The target is a type II toxin-antitoxin system RelE family toxin from Desulfovibrionaceae.

Target sequence: MAARHWKVRFSNKAAKQAGKLPQHIRDSLLTLATDMELSGPMQPSWRNFSKMRNKRGEYYHCHLNGGKPRYVAVWTVADNTVRIIEVIYAGSHENADYRRLD

Starting nanobody, numbered sequentially along the chain: QVQLVESGGGLVQAGDSLRLSCAASGRTLILKGIGWFRQALGKEREFVAVIKREDGKTYYTDSVKGRFTISRDNAKNTVYLQMNSLKPEDTAVYYCARGFGADDDAYKDPEYFNYWGQGTQVTVSS

Modelled complex:
Amino acid sequence: MAARHWKVRFSNKAAKQAGKLPQHIRDSLLTLATDMELSGPMQPSWRNFSKMRNKRGEYYHCHLNGGKPRYVAVWTVADNTVRIIEVIYAGSHENADYRRLD
Amino acid sequence: QVQLVESGGGLVQAGDSLRLSCAASGRTLILKGIGWFRQALGKEREFVAVIKREDGKTYYTDSVKGRFTISRDNAKNTVYLQMNSLKPEDTAVYYCARGFGADDDAYKDPEYFNYWGQGTQVTVSS
């Protein structure tokens, strides 16, 4: 058993977005969040995973599906010392502007 | 797939008690917000009680504070709502809900809850 897991939390915006996702996409998001609790913010096995940077710092992204519409999740490390990941976006790729996400 | 199943509703008289149960199955560990909402005929769904999974802190709407108690049994993946001193205005369909969750008062808004049960009717006669 892993002795130290990451904590995954959702920003208020991302939690509301998750409620609007199609069920199969929301289930994928649940799986991603579980994977992050077990192994942290680096998720290279997820489709189109990348670590990126904007003026607010580093963030991570992946696609939640391979089809259209394209859905994405965006997360940050909120506290690396206590191992907290925050999902800050969960919605369509078309509406995402993750360069301006808080 | 997450499934939530409520039980324990019924018809009771004012002053009586009821205990609602919500059994959950599926991948529920990430779902930090765990709560009860209710919807009376002709009204919007409203917050009743929530318990945060990680620290056990509880929140109640004012009209039930002191009468209702939310609790959980993690081994059974079940959440309870003990309802004492029931009043006719408590008549509603009661829904359990779980959400990915955010901190603080976000648990009062049903939009922050992502999985819902089918509901159980509670009717309190005078």
């Amino acid at each position: 058993m892993a002795a130290r897991h990451w904590k995954v939390r959702f920003s208020n915006k991302a939690a509301k977005q998750a409620g609007k996702l199609p069920q199969h996409i929301r289930d994928s998001l649940l799986t991603l969040a579980t994977d992050m609790e077990l192994s942290g913010p680096m998720q290279p096995s997820w489709r189109n995973f990348s670590k990126m940077r904007n003026k607010r710092g580093e963030y991570y992204h992946c696609h939640l599906n391979g089809g259209k519409p394209r859905y994405v999740a965006v997360w940050t490390v909120a506290d690396n010392t206590v191992r907290i990941i925050e999902v800050i976006y969960a919605g369509s790729h078309e509406n995402a502007d993750y360069r301006r996400l808080d | 797939q997450v499934q939530l199943v409520e039980s324990g509703g019924g018809l009771v008289q004012a002053g009586d008690s009821l205990r609602l149960s919500c059994a959950a199955s599926g991948r529920t560990l990430i779902l930090k917000g765990i709560g009860w909402f209710r919807q009376a005929l002709g009204k919007e769904r409203e917050f009743v009680a929530v318990i945060k999974r990680e620290d056990g802190k509880t929140y109640y709407t004012d009209s039930v504070k002191g009468r209702f108690t939310i609790s959980r049994d993690n081994a059974k993946n079940t959440v309870y709502l003990q309802m004492n001193s029931l009043k006719p205005e408590d008549t509603a369909v009661y829904y359990c809900a779980r959400g990915f969750g955010a901190d603080d008062d976000a648990y009062k808004d049903p939009e922050y809850f992502n999985y819902w049960g089918q509901g159980t009717q509670v009717t309190v006669s005078s």

All structures and changes in binding described here are computed predictions, and none has been checked by measurement.

## Step 1: Four positions in CDR1 and CDR3

The design with Arg27→Tyr/Phe100→Tyr/Ala102→Ile/Asn114→Gln ranks lower than the starting nanobody, which remains the baseline. Originally, Phe100 sits among the target's Phe10, Ala18, Arg26, Leu29 and Leu30, while Arg27, Ala102 and Asn114 rest against its Leu30, Asn12 and Arg26, respectively. The variant cannot be placed reliably, and no single replacement can be blamed.

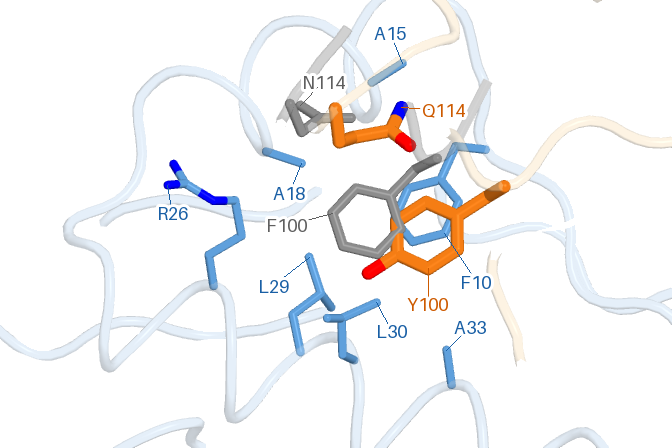
Phe100→Tyr and Asn114→Gln near target Phe10, Ala18, Arg26 and Leu30, with old side chains in gray, new ones in orange and target residues in blue. These views use one predicted model apiece and draw its polar contacts as dashes; only those that persist from model to model count as bonds in the text.

## Step 2: Serine at 114

Asn114→Ser, in CDR3, is predicted to bind more tightly and becomes the baseline. Asparagine leans on the target's Arg26, whereas serine hydrogen-bonds to the backbone of its Gly19. The small hydroxyl side chain may fit this helix surface better than an amide. Elsewhere, the binder's Ile30 loses touch with target Val8.

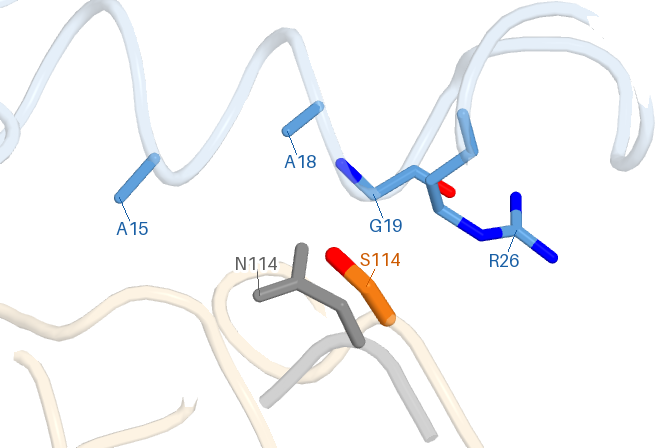
Asn114→Ser beside target Ala18, Gly19 and Arg26.

## Step 3: Leucine at 100

Phe100→Leu scores far below the baseline. The phenyl ring occupies a largely hydrophobic patch formed by the target's strand residue Phe10 and neighboring helices. With leucine there is no dependable model of the complex, which suggests that hydrophobicity alone is not enough here.

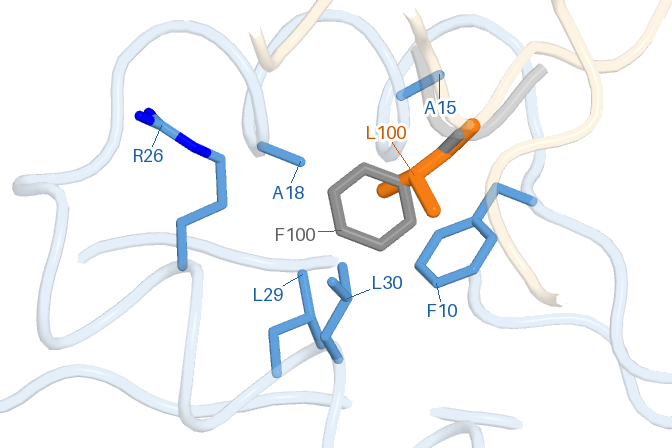
Phe100→Leu among target Phe10, Ala18, Arg26, Leu29 and Leu30.

## Step 4: Tyrosine at 101

Gly101→Tyr ranks lower and is dropped. Like the glycine, the tyrosine only grazes the target's Phe10 and Ala15, so its bulk adds little. The neighboring Phe100 gains target Ala15 but loses target Leu29, hinting that the replacement nudges the ring out of its seat.

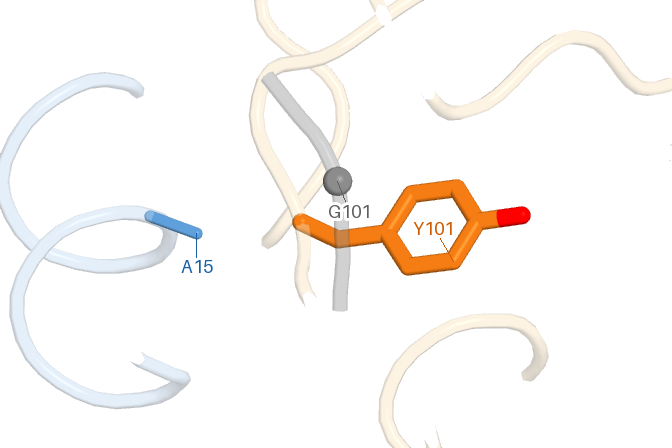
Gly101→Tyr next to target Ala15.

## Step 5: Asparagine at 103

With Asp103→Asn, the ranking is essentially unchanged, and aspartate stays. Packing against the target's Asn12 disappears, but the backbone hydrogen bond to it survives. That bond needs no particular side chain, which may be why the charge is dispensable.

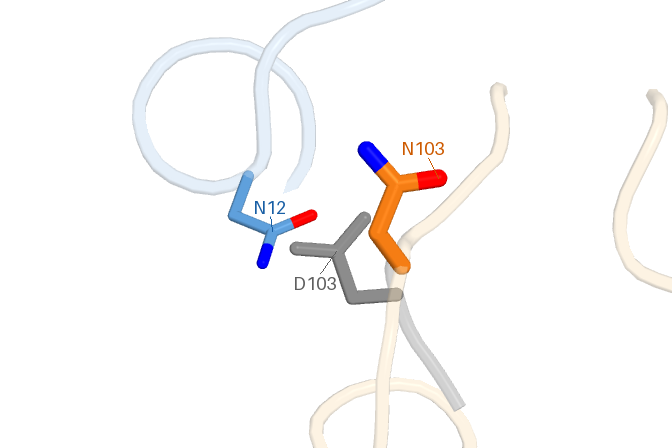
Asp103→Asn beside target Asn12.

## Step 6: Lysine at 115

Predicted binding is much weaker with Tyr115→Lys. This CDR3 tyrosine lies against the target's Arg26 and hydrogen-bonds to its Asp27. Lysine could in principle pair with that aspartate, but it removes the ring and brings a positive charge near the arginine. No reliable binding arrangement emerges, so these remain possible reasons only.

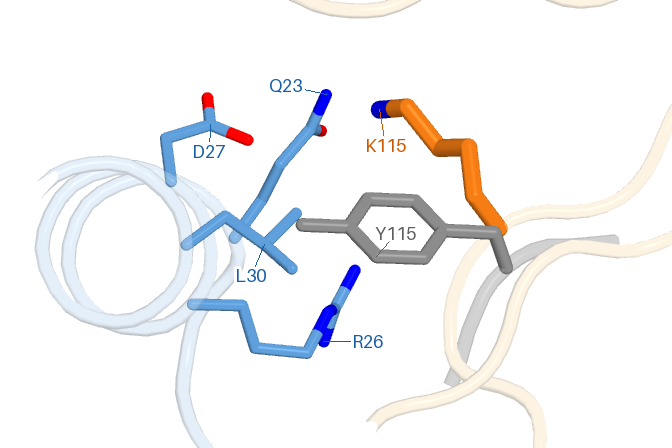
Tyr115→Lys near target Gln23, Arg26, Asp27 and Leu30.

## Step 7: Four positions in CDR3

Phe100→Met/Ala102→Val/Tyr112→Asp/Ser114→Thr ranks far lower. It removes two aromatic rings at once: Phe100 from the hydrophobic patch, and Tyr112 from the target's Asn12 and Lys16. It also alters the serine that bonds to target Gly19. The variant's position on the toxin is uncertain, and the effects cannot be separated.

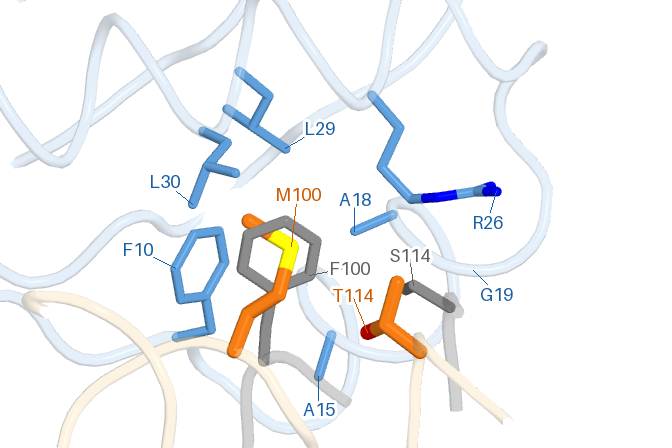
Phe100→Met and Ser114→Thr near target Phe10, Ala18, Gly19 and Arg26.

## Step 8: Methionine at 114

Ser114→Met scores about level with the baseline, which keeps serine. Methionine gives up the bond to target Gly19, but packs against Ala18 and Arg26 and forms a backbone hydrogen bond to the latter. The binder's Ile30 and Tyr115 pick up target Val8 and Leu30, respectively, while Phe100 loses Arg26. Nonpolar packing seems able to stand in for serine's hydrogen bond.

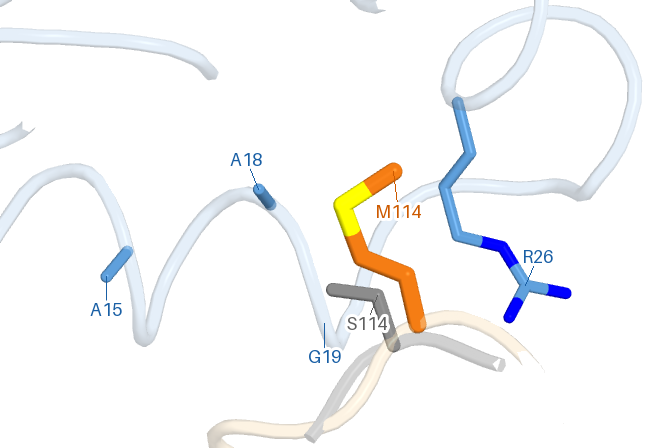
Ser114→Met beside target Ala18, Gly19 and Arg26.

## Step 9: Replacements in all three loops

The combination Ile30→Leu/Lys52→Arg/Phe100→Leu/Asp103→Asn falls far below the baseline and yields no trustworthy complex. Beforehand, Ile30 touches the target's Leu30, Ala33 and Glu37, while Lys52, in CDR2, has no stable contact. Phe100→Leu did similar damage alone and could account for the result; Asp103→Asn alone was neutral.

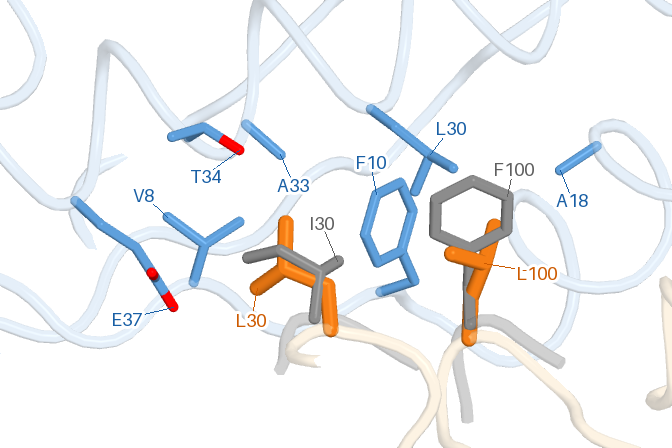
Ile30→Leu and Phe100→Leu near target Phe10, Leu30, Ala33 and Glu37.

## Step 10: Arginine at 29

Leu29→Arg, in the binder's CDR1, ranks higher and is carried forward. The leucine has no lasting contact with the toxin, but arginine's long, positively charged side chain reaches the target's Glu37 and forms a salt bridge. That new pairing probably explains the gain, perhaps helped by Ile30 regaining target Val8.

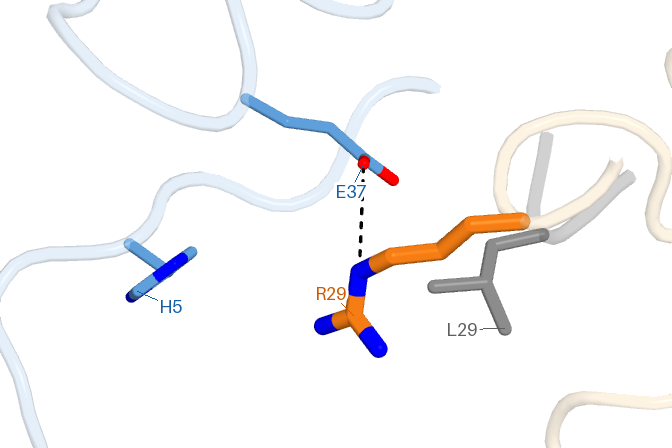
Leu29→Arg with target His5 and Glu37.

## Step 11: Leucine at 100 on the new baseline

Phe100→Leu is again predicted to bind much more weakly. This time the contacts are visible: leucine keeps target Phe10 but loses Ala18, Arg26, Leu29 and Leu30. Ser114 also loses its bond to target Gly19, although Tyr115 gains target Leu30. Leucine appears too small to span the patch.

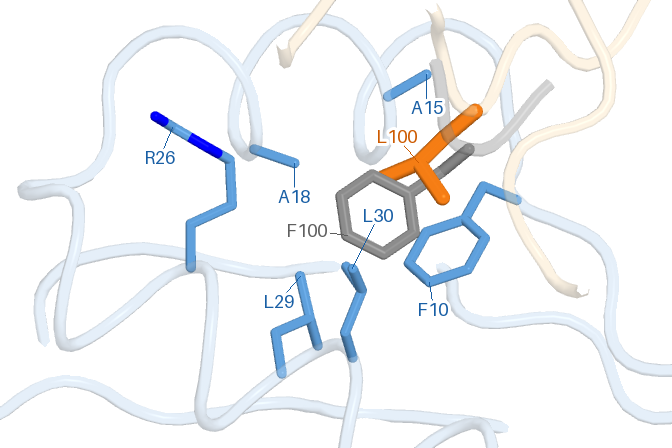
Phe100→Leu with target Phe10, Ala18, Arg26, Leu29 and Leu30.

## Step 12: Isoleucine at 100

Phe100→Ile also scores far below the baseline, with no convincing placement on the target. Isoleucine is the same size as leucine and branches closer to the backbone, so it probably cannot reproduce the flat ring's reach from the target's strand to its helices.

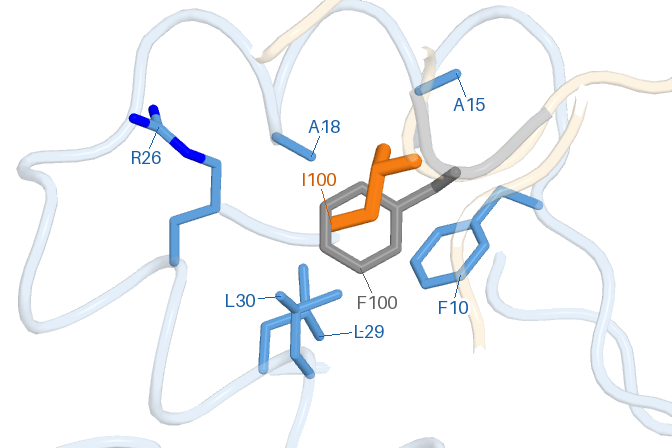
Phe100→Ile among target Phe10, Ala18, Leu29 and Leu30.

## Step 13: Leucine at 30

Ile30→Leu makes little difference to the ranking, and isoleucine is retained. The new side chain still packs against the target's Leu30, Ala33 and Glu37, though it misses Val8, and the binder's Leu31 slips off target Leu30. This CDR1 position seems to accept either aliphatic shape.

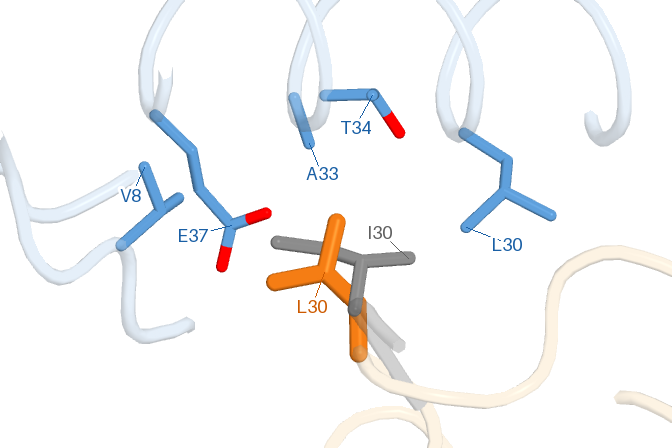
Ile30→Leu near target Val8, Leu30, Ala33 and Glu37.

## Step 14: Asparagine at 114

Restoring the original residue with Ser114→Asn ranks far lower. Both residues make a backbone hydrogen bond to target Arg26, but asparagine bonds to the backbone of Ala15 instead of Gly19. That swap hardly explains so large a drop, especially as methionine managed without Gly19. The direction agrees with step 2, suggesting that the amide fits poorly here.

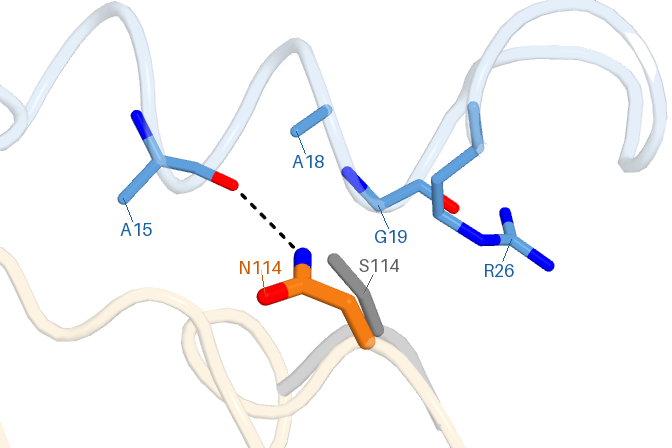
Ser114→Asn beside target Ala15, Gly19 and Arg26.

## Step 15: Positions 99, 106, 111 and 114

Gly99→Ser/Ala106→Thr/Glu111→Asp/Ser114→Ile scores above the baseline, and all four replacements are kept. Position 99 still has no steady contact, and 106 still only brushes target Asn12. The shorter Asp111 loses glutamate's salt bridge to target Lys16.

Ile114 trades the Gly19 bond for packing on target Ala18 and keeps the backbone bond to Arg26. Phe100 and Tyr115 both leave that arginine, and Tyr115 settles against target Leu30. Better nonpolar packing is a plausible reason for the gain, but no replacement in this group is tested alone.

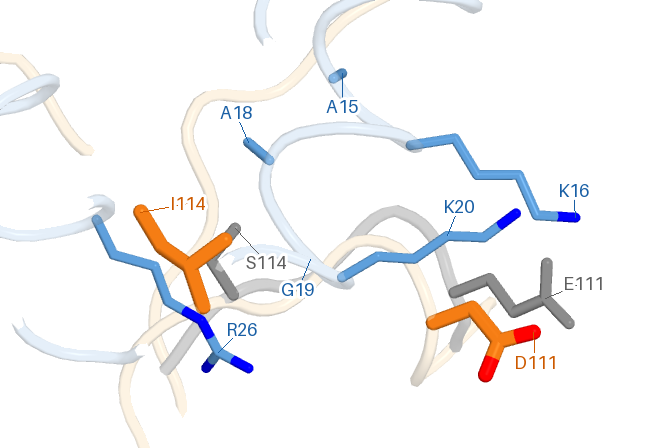
Ser114→Ile and Glu111→Asp near target Lys16, Ala18, Gly19 and Arg26.

## Step 16: Tyrosine at 100

Phe100→Tyr leads to much weaker predicted binding. The ring retains its contacts with the target's Phe10, Ala18, Leu29 and Leu30, but the binder's Ala102 and Asp103 lose their hold on target Asn12. A new salt bridge from Asp109 and packing from Asp111, both to target Lys16, do not compensate. The added hydroxyl may be hard to accommodate in the nonpolar patch, shifting the loop.

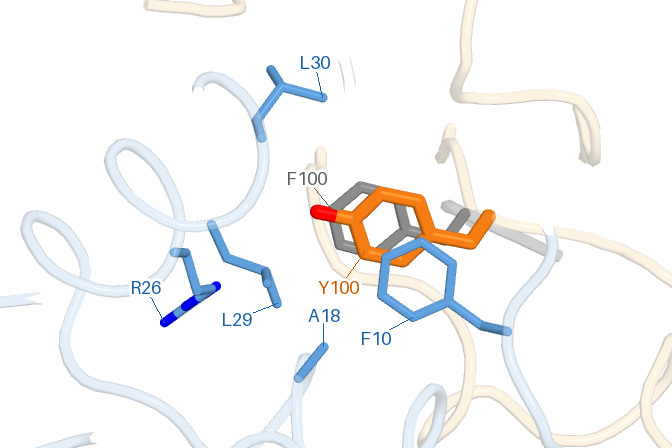
Phe100→Tyr among target Phe10, Ala18, Leu29 and Leu30.

## Step 17: Positions 27, 30, 114 and 115

Arg27→Tyr/Ile30→Phe/Ile114→Val/Tyr115→Phe ranks far lower, and its binding geometry is unresolved. Arg27 only skims the toxin in the baseline, but the other three are well engaged. A ring at 30 might crowd target Ala33, valine offers less surface to Ala18, and phenylalanine lacks the hydroxyl to bond with Asp27. Any of these could contribute.

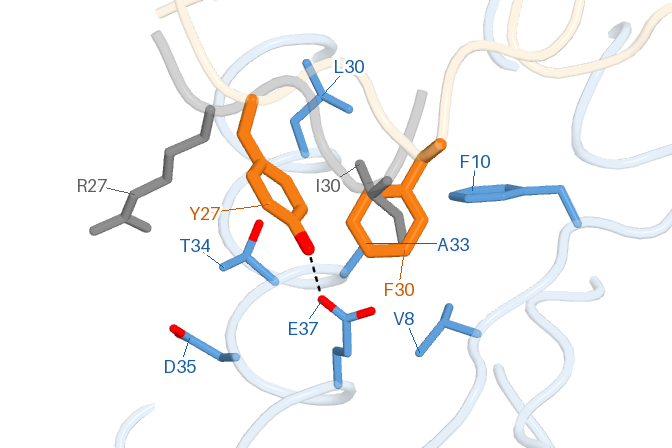
Ile30→Phe and Arg27→Tyr near target Val8, Leu30, Ala33 and Asp35.

## Step 18: Glutamate at 112

Tyr112→Glu scores far below the baseline and is discarded. Tyrosine lies across the target's Asn12, Ala15 and Lys16, whereas glutamate touches only Lys16, forming a salt bridge. Ile114 and Tyr115 add packing on target Arg26 and Asp27, respectively. Even so, an exposed charge pair seems a poor substitute for a ring covering the helix.

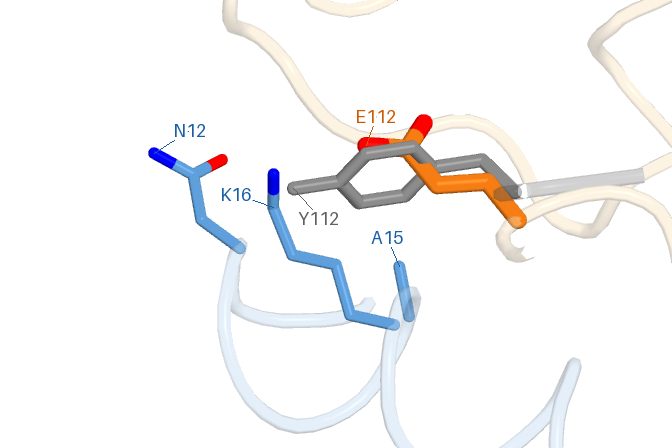
Tyr112→Glu beside target Asn12, Ala15 and Lys16.

## What this target wants

The best design comes from step 15 and carries Leu29→Arg/Gly99→Ser/Ala106→Thr/Glu111→Asp/Asn114→Ile relative to the start. It ranks far higher than the starting nanobody, and its interface is predicted with confidence.

Final sequence: QVQLVESGGGLVQAGDSLRLSCAASGRTRILKGIGWFRQALGKEREFVAVIKREDGKTYYTDSVKGRFTISRDNAKNTVYLQMNSLKPEDTAVYYCARSFGADDDTYKDPDYFIYWGQGTQVTVSS

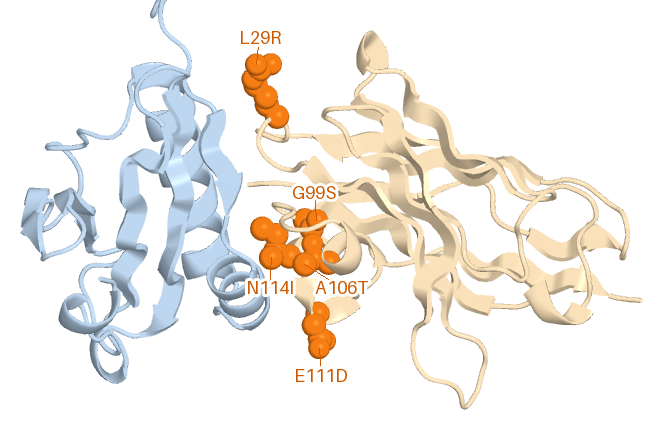
The whole final complex, with the target in pale blue, the binder in pale orange and side chains that differ from the start as orange spheres.

The predictions favor an interface built on aromatic residues in CDR3. Phenylalanine at 100 covers the target's Phe10, Ala18, Leu29 and Leu30. Tyr112 lies along the helix at Asn12, Ala15 and Lys16, and Tyr115 combines packing on target Leu30 with a hydrogen bond to Asp27. Binder residues 102 and 103 hold target Asn12, with either aspartate or asparagine tolerated at 103. Position 114 accepts serine, methionine or, in the final combination, isoleucine.

In CDR1, the predictions favor arginine at 29 to pair with target Glu37, and isoleucine or leucine at 30 against target Leu30 and Ala33.

They disfavor leucine, isoleucine or tyrosine at 100, tyrosine at 101 and asparagine at 114, as well as glutamate at 112 and lysine at 115. Charge helps here when it gives an idle position a partner, but not when it replaces a well-packed ring.